Reading a nanobody interface on a PEGA domain, one substitution at a time

The target is a PEGA domain-containing protein from the bacterium Massilia arenosa; the sequence shown may be a single domain of it. The binder is a nanobody, a one-domain antibody fragment. Structures and outcomes here are all computed: a "binding effect" is a model's prediction, never a measurement.

Target sequence: MSKGSGNAVAKSASKPVAKTGRVSLAVLPWGSVTVDGASKGVTPPLKTLNLAPGRHEIKITNPAYAPYTATVTVDEGKTVTVARNFAAPN

Starting nanobody: EVQLVESGGGLVQPGGSLRLSCTASGMIFSNNIMGWYRQAPGNQRELAATIFNSGYTFYADSVKGRFTISRDKNTVYLQMNSLKPEDTAVYYCHLADIYSDGSITSYWGQGTQVTVSS

Numbering is sequential along each chain, so it won't match standard antibody schemes. The target site is mostly greasy. Its loops offer Pro29, Trp30, Pro44, Pro63, Ala64 and Tyr65, and neighbouring strands add Leu28, Ser32 and Val42. On the starting nanobody, Ile33, Phe52, Ala96 and Ile104 meet Trp30, while Phe58 lies against Leu28, Pro29 and Ala87. Each design below is compared with the baseline, the best design so far.

1. Tell me if phenylalanine in place of Thr50, leucine in place of Phe52, tyrosine in place of Phe58 and isoleucine in place of Ala96 compromise binding. In the baseline, Phe52 covers the target's Trp30 and Pro44, Phe58 covers Leu28, Pro29 and Ala87, Ala96 sits on Trp30, and Thr50 only grazes Pro29 and Trp30.
Prediction: Yes, binding is compromised, by a large margin. The baseline stays. The model can't place this design reliably, so there are no new contacts to read. Several contact residues change size or polarity together, and no single one can be blamed.

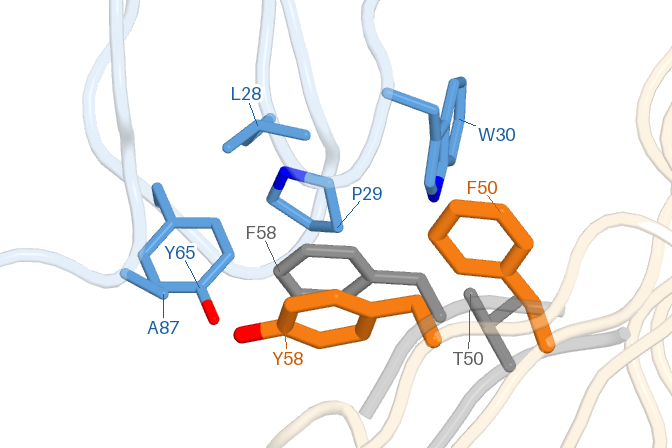
Close-up of tyrosine at 58 and phenylalanine at 50 near target residues Leu28, Pro29, Trp30, Tyr65 and Ala87, with the old side chains gray, the new ones orange and the target blue. Only one of the repeated predictions is pictured each time, with dashes for its possible hydrogen bonds; the text follows the consensus of the predictions, so the two can differ.

2. Would swapping the baseline for a design with leucine in place of Phe52, tyrosine in place of Phe58, aspartate in place of Gly102 and glycine in place of Ser106 improve our hit against the target? Besides the roles of Phe52 and Phe58 above, Gly102's backbone hydrogen-bonds to the target's Ser32, and Ser106 rests on Pro63.
Prediction: No, a large setback, and the baseline is kept. Again the pose is unreliable. Aspartate brings a charge to a mostly uncharged site, which may hurt, but the four changes can't be separated.

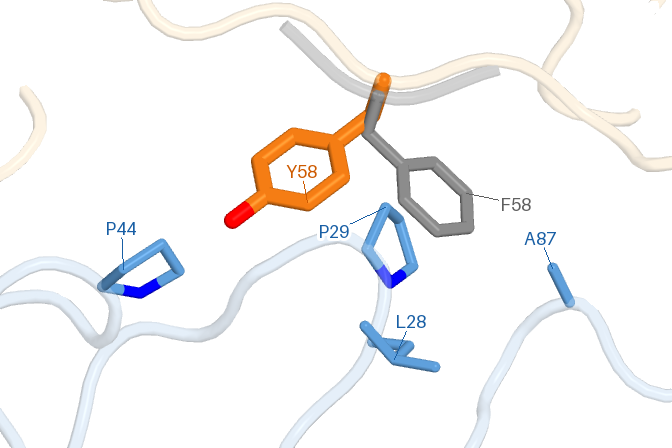
Close-up of tyrosine in place of Phe58, laid onto the earlier design's pose, near target residues Leu28, Pro29, Pro44 and Ala87.

3. Can you tell me whether threonine in place of Asn53, tyrosine in place of Phe58, asparagine in place of Asp97 and threonine in place of Asp101 improve or worsen binding to the target? Phe58 is the main contact here. Asp101 skims Ser39, Lys40 and Gly41, and Asn53 and Asp97 have no steady partner.
Prediction: Improves it, and all four substitutions carry forward. Tyr58 keeps all three of Phe58's contacts, Leu47 reaches Tyr65, and Tyr56's side chain hydrogen-bonds to Pro29's backbone. Ala96 loses its packing on Trp30, and Ile104 and Ser106 lose theirs on Pro63. The new contacts may outweigh the losses, but the gain belongs to the set.

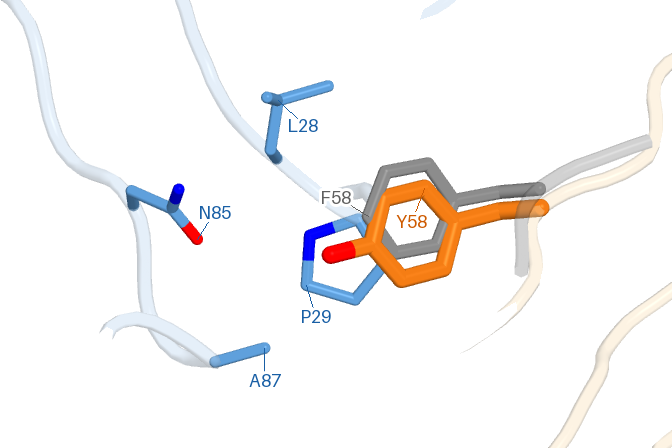
Close-up of tyrosine in place of Phe58 near target residues Leu28, Pro29, Asn85 and Ala87.

4. Tag the design with glycine in place of Ser106 with one of: better, worse, tie. In the new baseline, Ser106, in the third binding loop, makes only a glancing contact with the target's Pro63.
Prediction: Tie, so the baseline stays. Gly106 touches nothing steadily, and Leu47 loses Tyr65. The serine had little contact to give up, which probably explains the small effect.

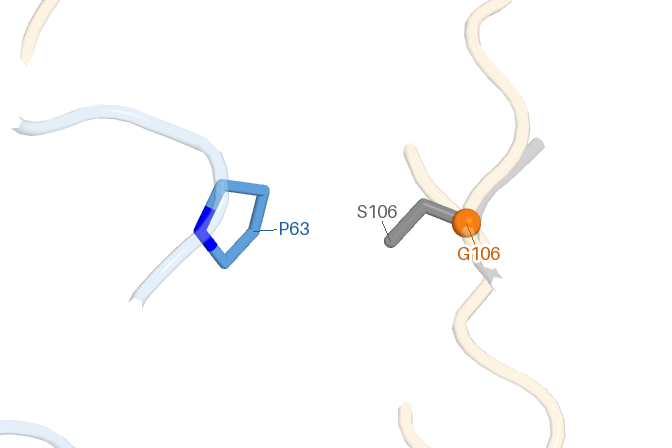
Close-up of glycine in place of Ser106 near target residue Pro63.

5. How is the thermodynamic favourability of binding affected by tyrosine in place of Phe52? Phe52, in the second binding loop, lies against the target's Trp30, Val42 and Pro44.
Prediction: It goes down sharply, and the baseline stays. No trustworthy pose emerges. The ring is kept and a hydroxyl added, so the likely problem is a polar group among greasy neighbours.

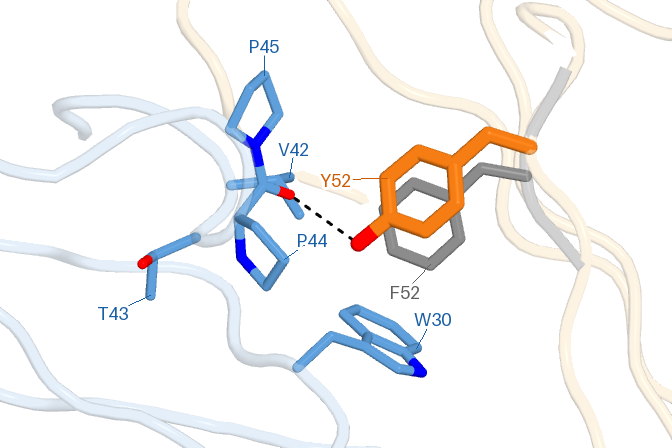
Close-up of tyrosine in place of Phe52 near target residues Trp30, Val42, Thr43, Pro44 and Pro45.

6. Tell me if leucine in place of Ile33, threonine in place of Ile98, serine in place of Thr101 and phenylalanine in place of Ile104 compromise binding. Ile33 and Ile104 both pack against the target's Trp30, Ile98 covers Val42, and Thr101 brushes Ser39, Lys40 and Gly41.
Prediction: Yes, binding is badly compromised, and the baseline stays. The model finds no dependable arrangement. Three greasy contacts are reshaped or made more polar at once, a plausible cause that can't be pinned to one position.

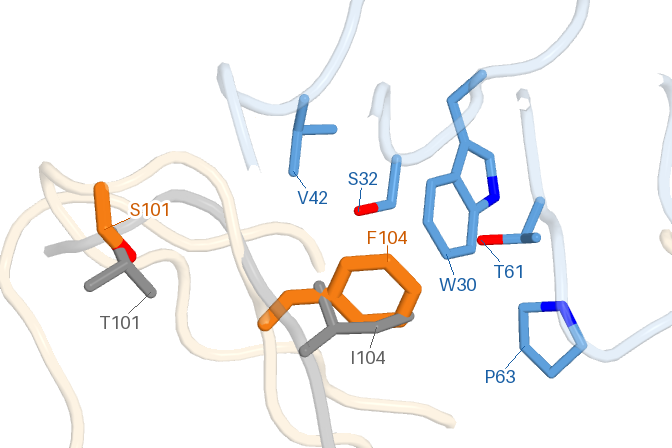
Close-up of phenylalanine at 104 and serine at 101 near target residues Trp30, Ser32, Val42, Thr61 and Pro63.

7. Would swapping the baseline for the design with leucine in place of Phe52 improve our hit against the target? The phenylalanine still spans Trp30, Val42 and Pro44, and this time it changes alone.
Prediction: No, a large setback; the baseline stays. The pose can't be trusted, so no replacement contacts can be described. Leucine is greasy but lacks an aromatic ring, which suggests that greasiness alone is not enough here.

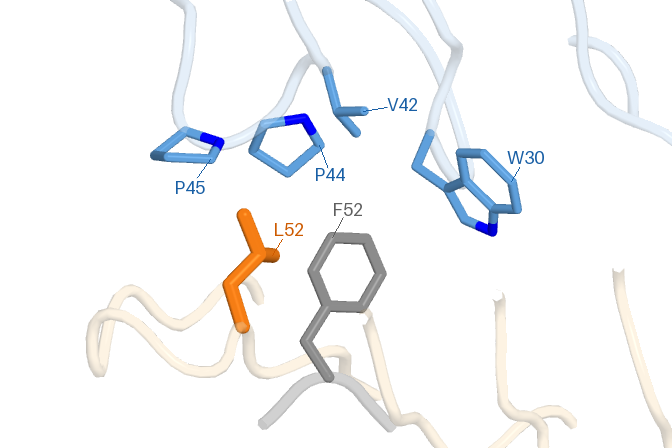
Close-up of leucine in place of Phe52 near target residues Trp30, Val42, Pro44 and Pro45.

8. Can you tell me whether phenylalanine in place of Tyr99 improves or worsens binding to the target? Tyr99 belongs to the third binding loop but has no steady contact with the target.
Prediction: Neither; it looks neutral, and the baseline stays. Phe99 has no steady contact either. Losing a hydroxyl that wasn't touching the target probably costs little.

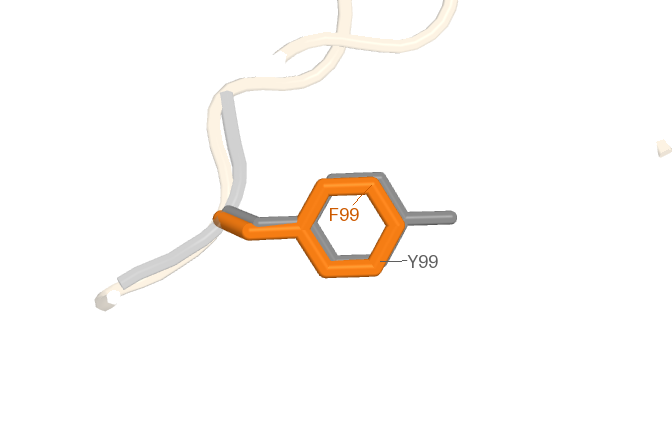
Close-up of phenylalanine in place of Tyr99, with no target residue close enough to be drawn.

9. Tag the design with leucine in place of Phe52, lysine in place of Thr57, phenylalanine in place of Tyr99 and aspartate in place of Thr101 with one of: better, worse, tie. Phe52 holds the Trp30, Val42 and Pro44 patch, Thr101 grazes Ser39, Lys40 and Gly41, and the other two have no steady contact.
Prediction: Worse, by a wide margin, so the baseline stays. The pose is again unreliable. Leucine at 52 was just as damaging alone, so it may account for the loss; the share of the two new charges is unknown.

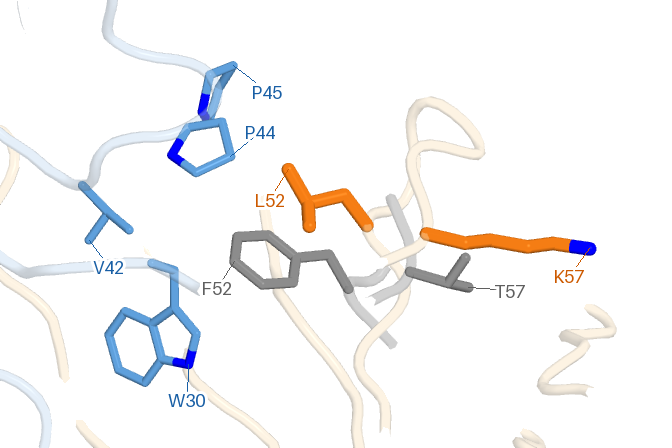
Close-up of leucine at 52 and lysine at 57 near target residues Trp30, Val42, Pro44 and Pro45.

10. How is the thermodynamic favourability of binding affected by phenylalanine in place of Tyr56? Tyr56's side chain hydrogen-bonds to the backbone of the target's Pro29, and its ring packs on Pro44.
Prediction: It goes down, and the baseline stays. Phe56 keeps Pro44 but loses the hydrogen bond. Leu47 also loses Tyr65, and Tyr58 loses Ala87. The missing hydroxyl is the likeliest reason.

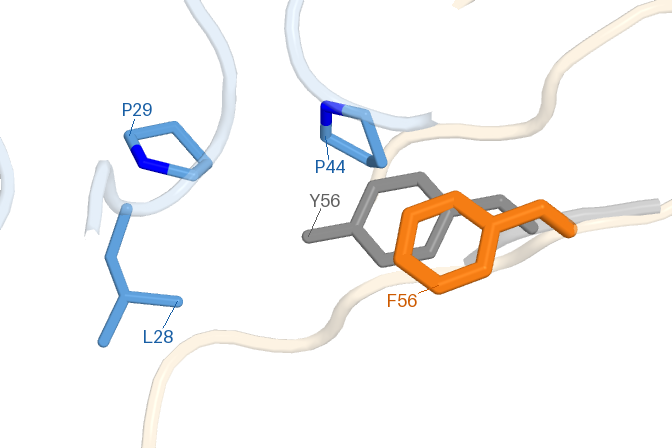
Close-up of phenylalanine in place of Tyr56 near target residues Leu28, Pro29 and Pro44.

11. Tell me if methionine in place of Ile104 compromises binding. Ile104, in the third binding loop, packs against the target's Trp30.
Prediction: Yes, binding is severely compromised, and the baseline stays. No confident placement results. Both side chains are greasy, so shape is the likelier issue: methionine is longer and more flexible than branched isoleucine.

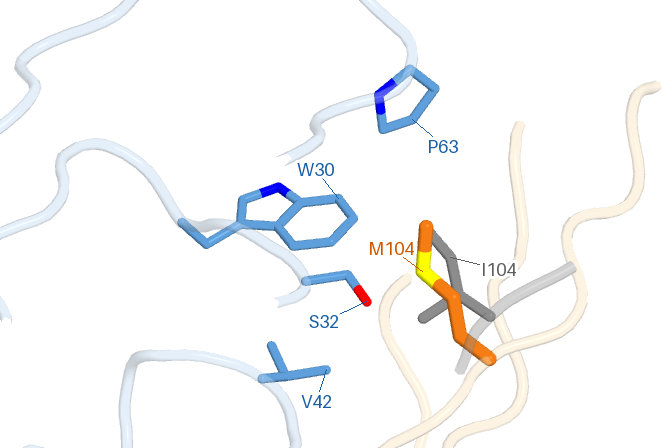
Close-up of methionine in place of Ile104 near target residues Trp30, Ser32, Val42 and Pro63.

12. Would swapping the baseline for the design with valine in place of Ala96 improve our hit against the target? Ala96 has only a slight contact with the target's Trp30.
Prediction: Yes, a large improvement, and Val96 joins the baseline. Val96 now packs firmly on Trp30, while Ile104 and Ser106 regain Pro63. Leu47 loses both its contacts with Tyr65, and Trp108 shifts from Pro63 to Ala64. The bigger greasy side chain probably fills space that alanine left open.

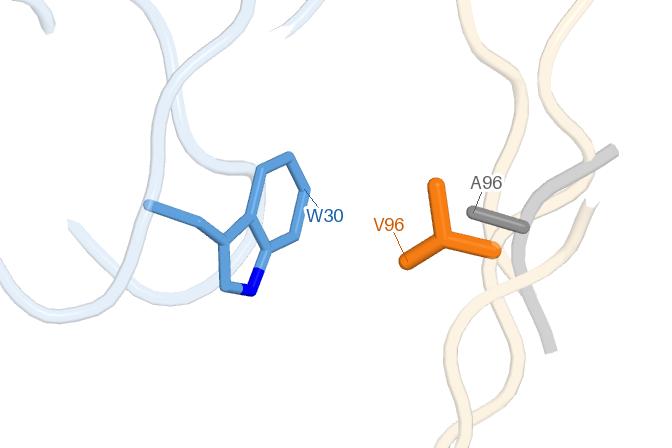
Close-up of valine in place of Ala96 near target residue Trp30.

13. Can you tell me whether serine in place of Gly102 improves or worsens binding to the target? Gly102 has no side chain, but its backbone hydrogen-bonds to the target's Ser32.
Prediction: Worsens it, so the baseline stays. That hydrogen bond disappears, and Ser102 merely brushes Ser39. Thr101 gains Gly41, but His94 loses Pro63 and Ile104 loses Ser32. The added side chain may disturb a tight spot in the loop.

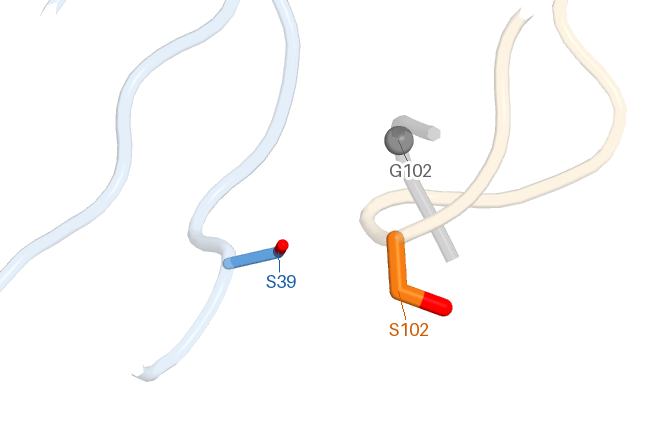
Close-up of serine in place of Gly102, with the old binder laid onto the new pose, near target residue Ser39.

14. Tag the design with proline in place of Thr105 with one of: better, worse, tie. Thr105 sits in the third binding loop without a steady target contact.
Prediction: Better, and Pro105 joins the baseline. It touches nothing steadily itself, but Val96 gains Pro63 and Ile104 gains Thr61. His94 loses Pro63, and Gly102 loses its hydrogen bond to Ser32. Proline is rigid, so it may steady the loop around its neighbours.

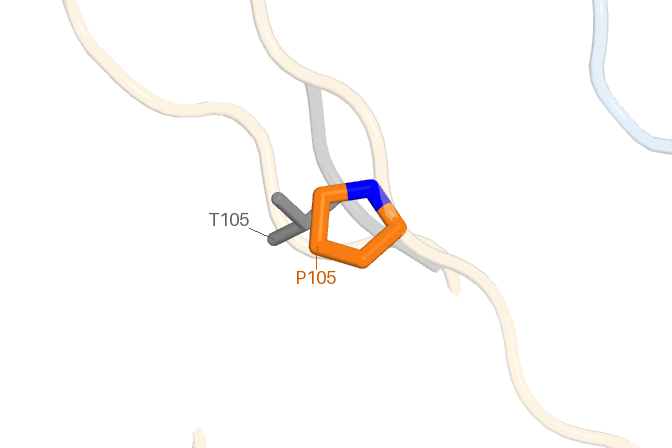
Close-up of proline in place of Thr105, with no target residue close enough to be drawn.

15. How is the thermodynamic favourability of binding affected by valine in place of Phe29? Phe29, in the first binding loop, has no steady contact with the target.
Prediction: It goes down, and the baseline stays. Val29 makes no steady contact either, so the interface doesn't explain the loss. The larger phenylalanine may help support the loop from within the nanobody.

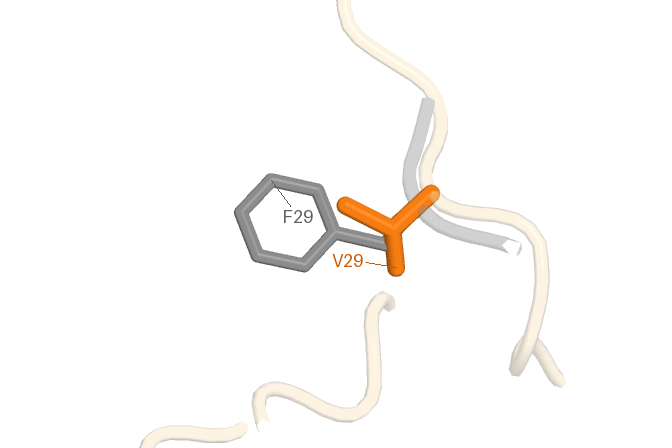
Close-up of valine in place of Phe29, with no target residue close enough to be drawn.

16. Tell me if valine in place of Ile98 compromises binding. Ile98, in the third binding loop, packs on the target's Val42.
Prediction: No, binding is intact, at about the same level, so the baseline stays. Val98 touches Val42 more lightly, while Gly102's backbone hydrogen bond to Ser32 returns. The swap keeps a greasy, branched side chain, which probably explains the small effect.

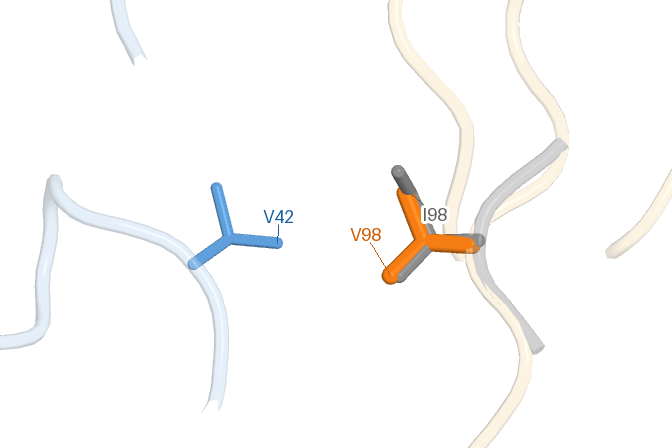
Close-up of valine in place of Ile98 near target residue Val42.

17. Would swapping the baseline for a design with glycine in place of Phe52, tryptophan in place of Tyr58, alanine in place of Val96 and histidine in place of Ser106 improve our hit against the target? Phe52 covers Trp30, Val42 and Pro44; Tyr58 covers Leu28 and Pro29; Val96 covers Trp30 and Pro63; Ser106 rests on Pro63.
Prediction: No, a large setback, and the baseline stays. The pose is unreliable. Removing greasy bulk at both 52 and 96 probably hurts, though the set doesn't separate the four effects.

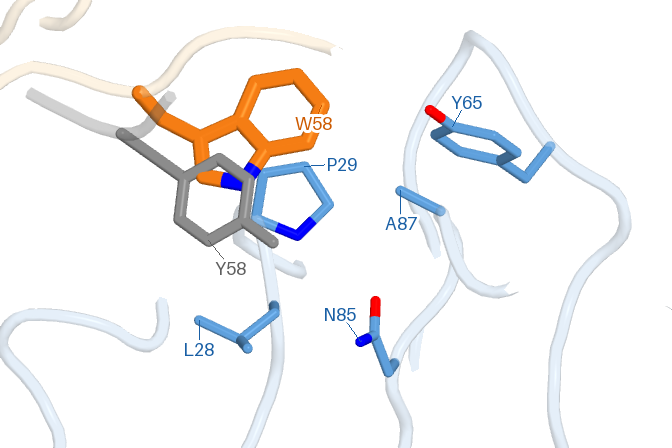
Close-up of tryptophan in place of Tyr58 near target residues Leu28, Pro29, Tyr65, Asn85 and Ala87.

The best design overall is the one from trial 14, carrying Thr53, Tyr58, Val96, Asn97, Thr101 and Pro105. It is predicted to bind far better than the starting nanobody.

Final nanobody: EVQLVESGGGLVQPGGSLRLSCTASGMIFSNNIMGWYRQAPGNQRELAATIFTSGYTYYADSVKGRFTISRDKNTVYLQMNSLKPEDTAVYYCHLVNIYSTGSIPSYWGQGTQVTVSS

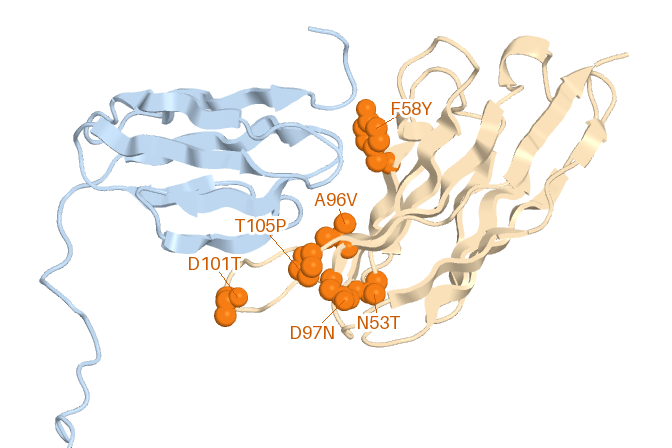
The whole final complex, with the target pale blue, the binder pale orange and the side chains that differ from the start shown as orange spheres.

What does this target want from a binder? The predictions favor a greasy, closely fitted surface around Trp30 and its neighbouring prolines. Position 52 is the strictest: keep phenylalanine, since tyrosine and leucine each fail badly alone. Position 104 wants isoleucine; methionine is predicted to be far worse, and phenylalanine failed only in a group. Position 96 rewards valine over alanine, while isoleucine there was never tested alone.

Keep tyrosine at 56 for both its ring and its hydroxyl. Tyrosine also works at 58, though its own contribution is unproven. Position 98 accepts isoleucine or valine. Glycine suits 102 better than serine, but its hydrogen bond to Ser32 isn't essential, since the best design lacks it.

Residues off the interface matter too: proline at 105 and phenylalanine at 29 are favored without steady target contacts, whereas 99 tolerates tyrosine or phenylalanine. Avoid polar additions at 52 and loss of greasy bulk facing Trp30. Be wary of new charges near the site, though none was tested alone.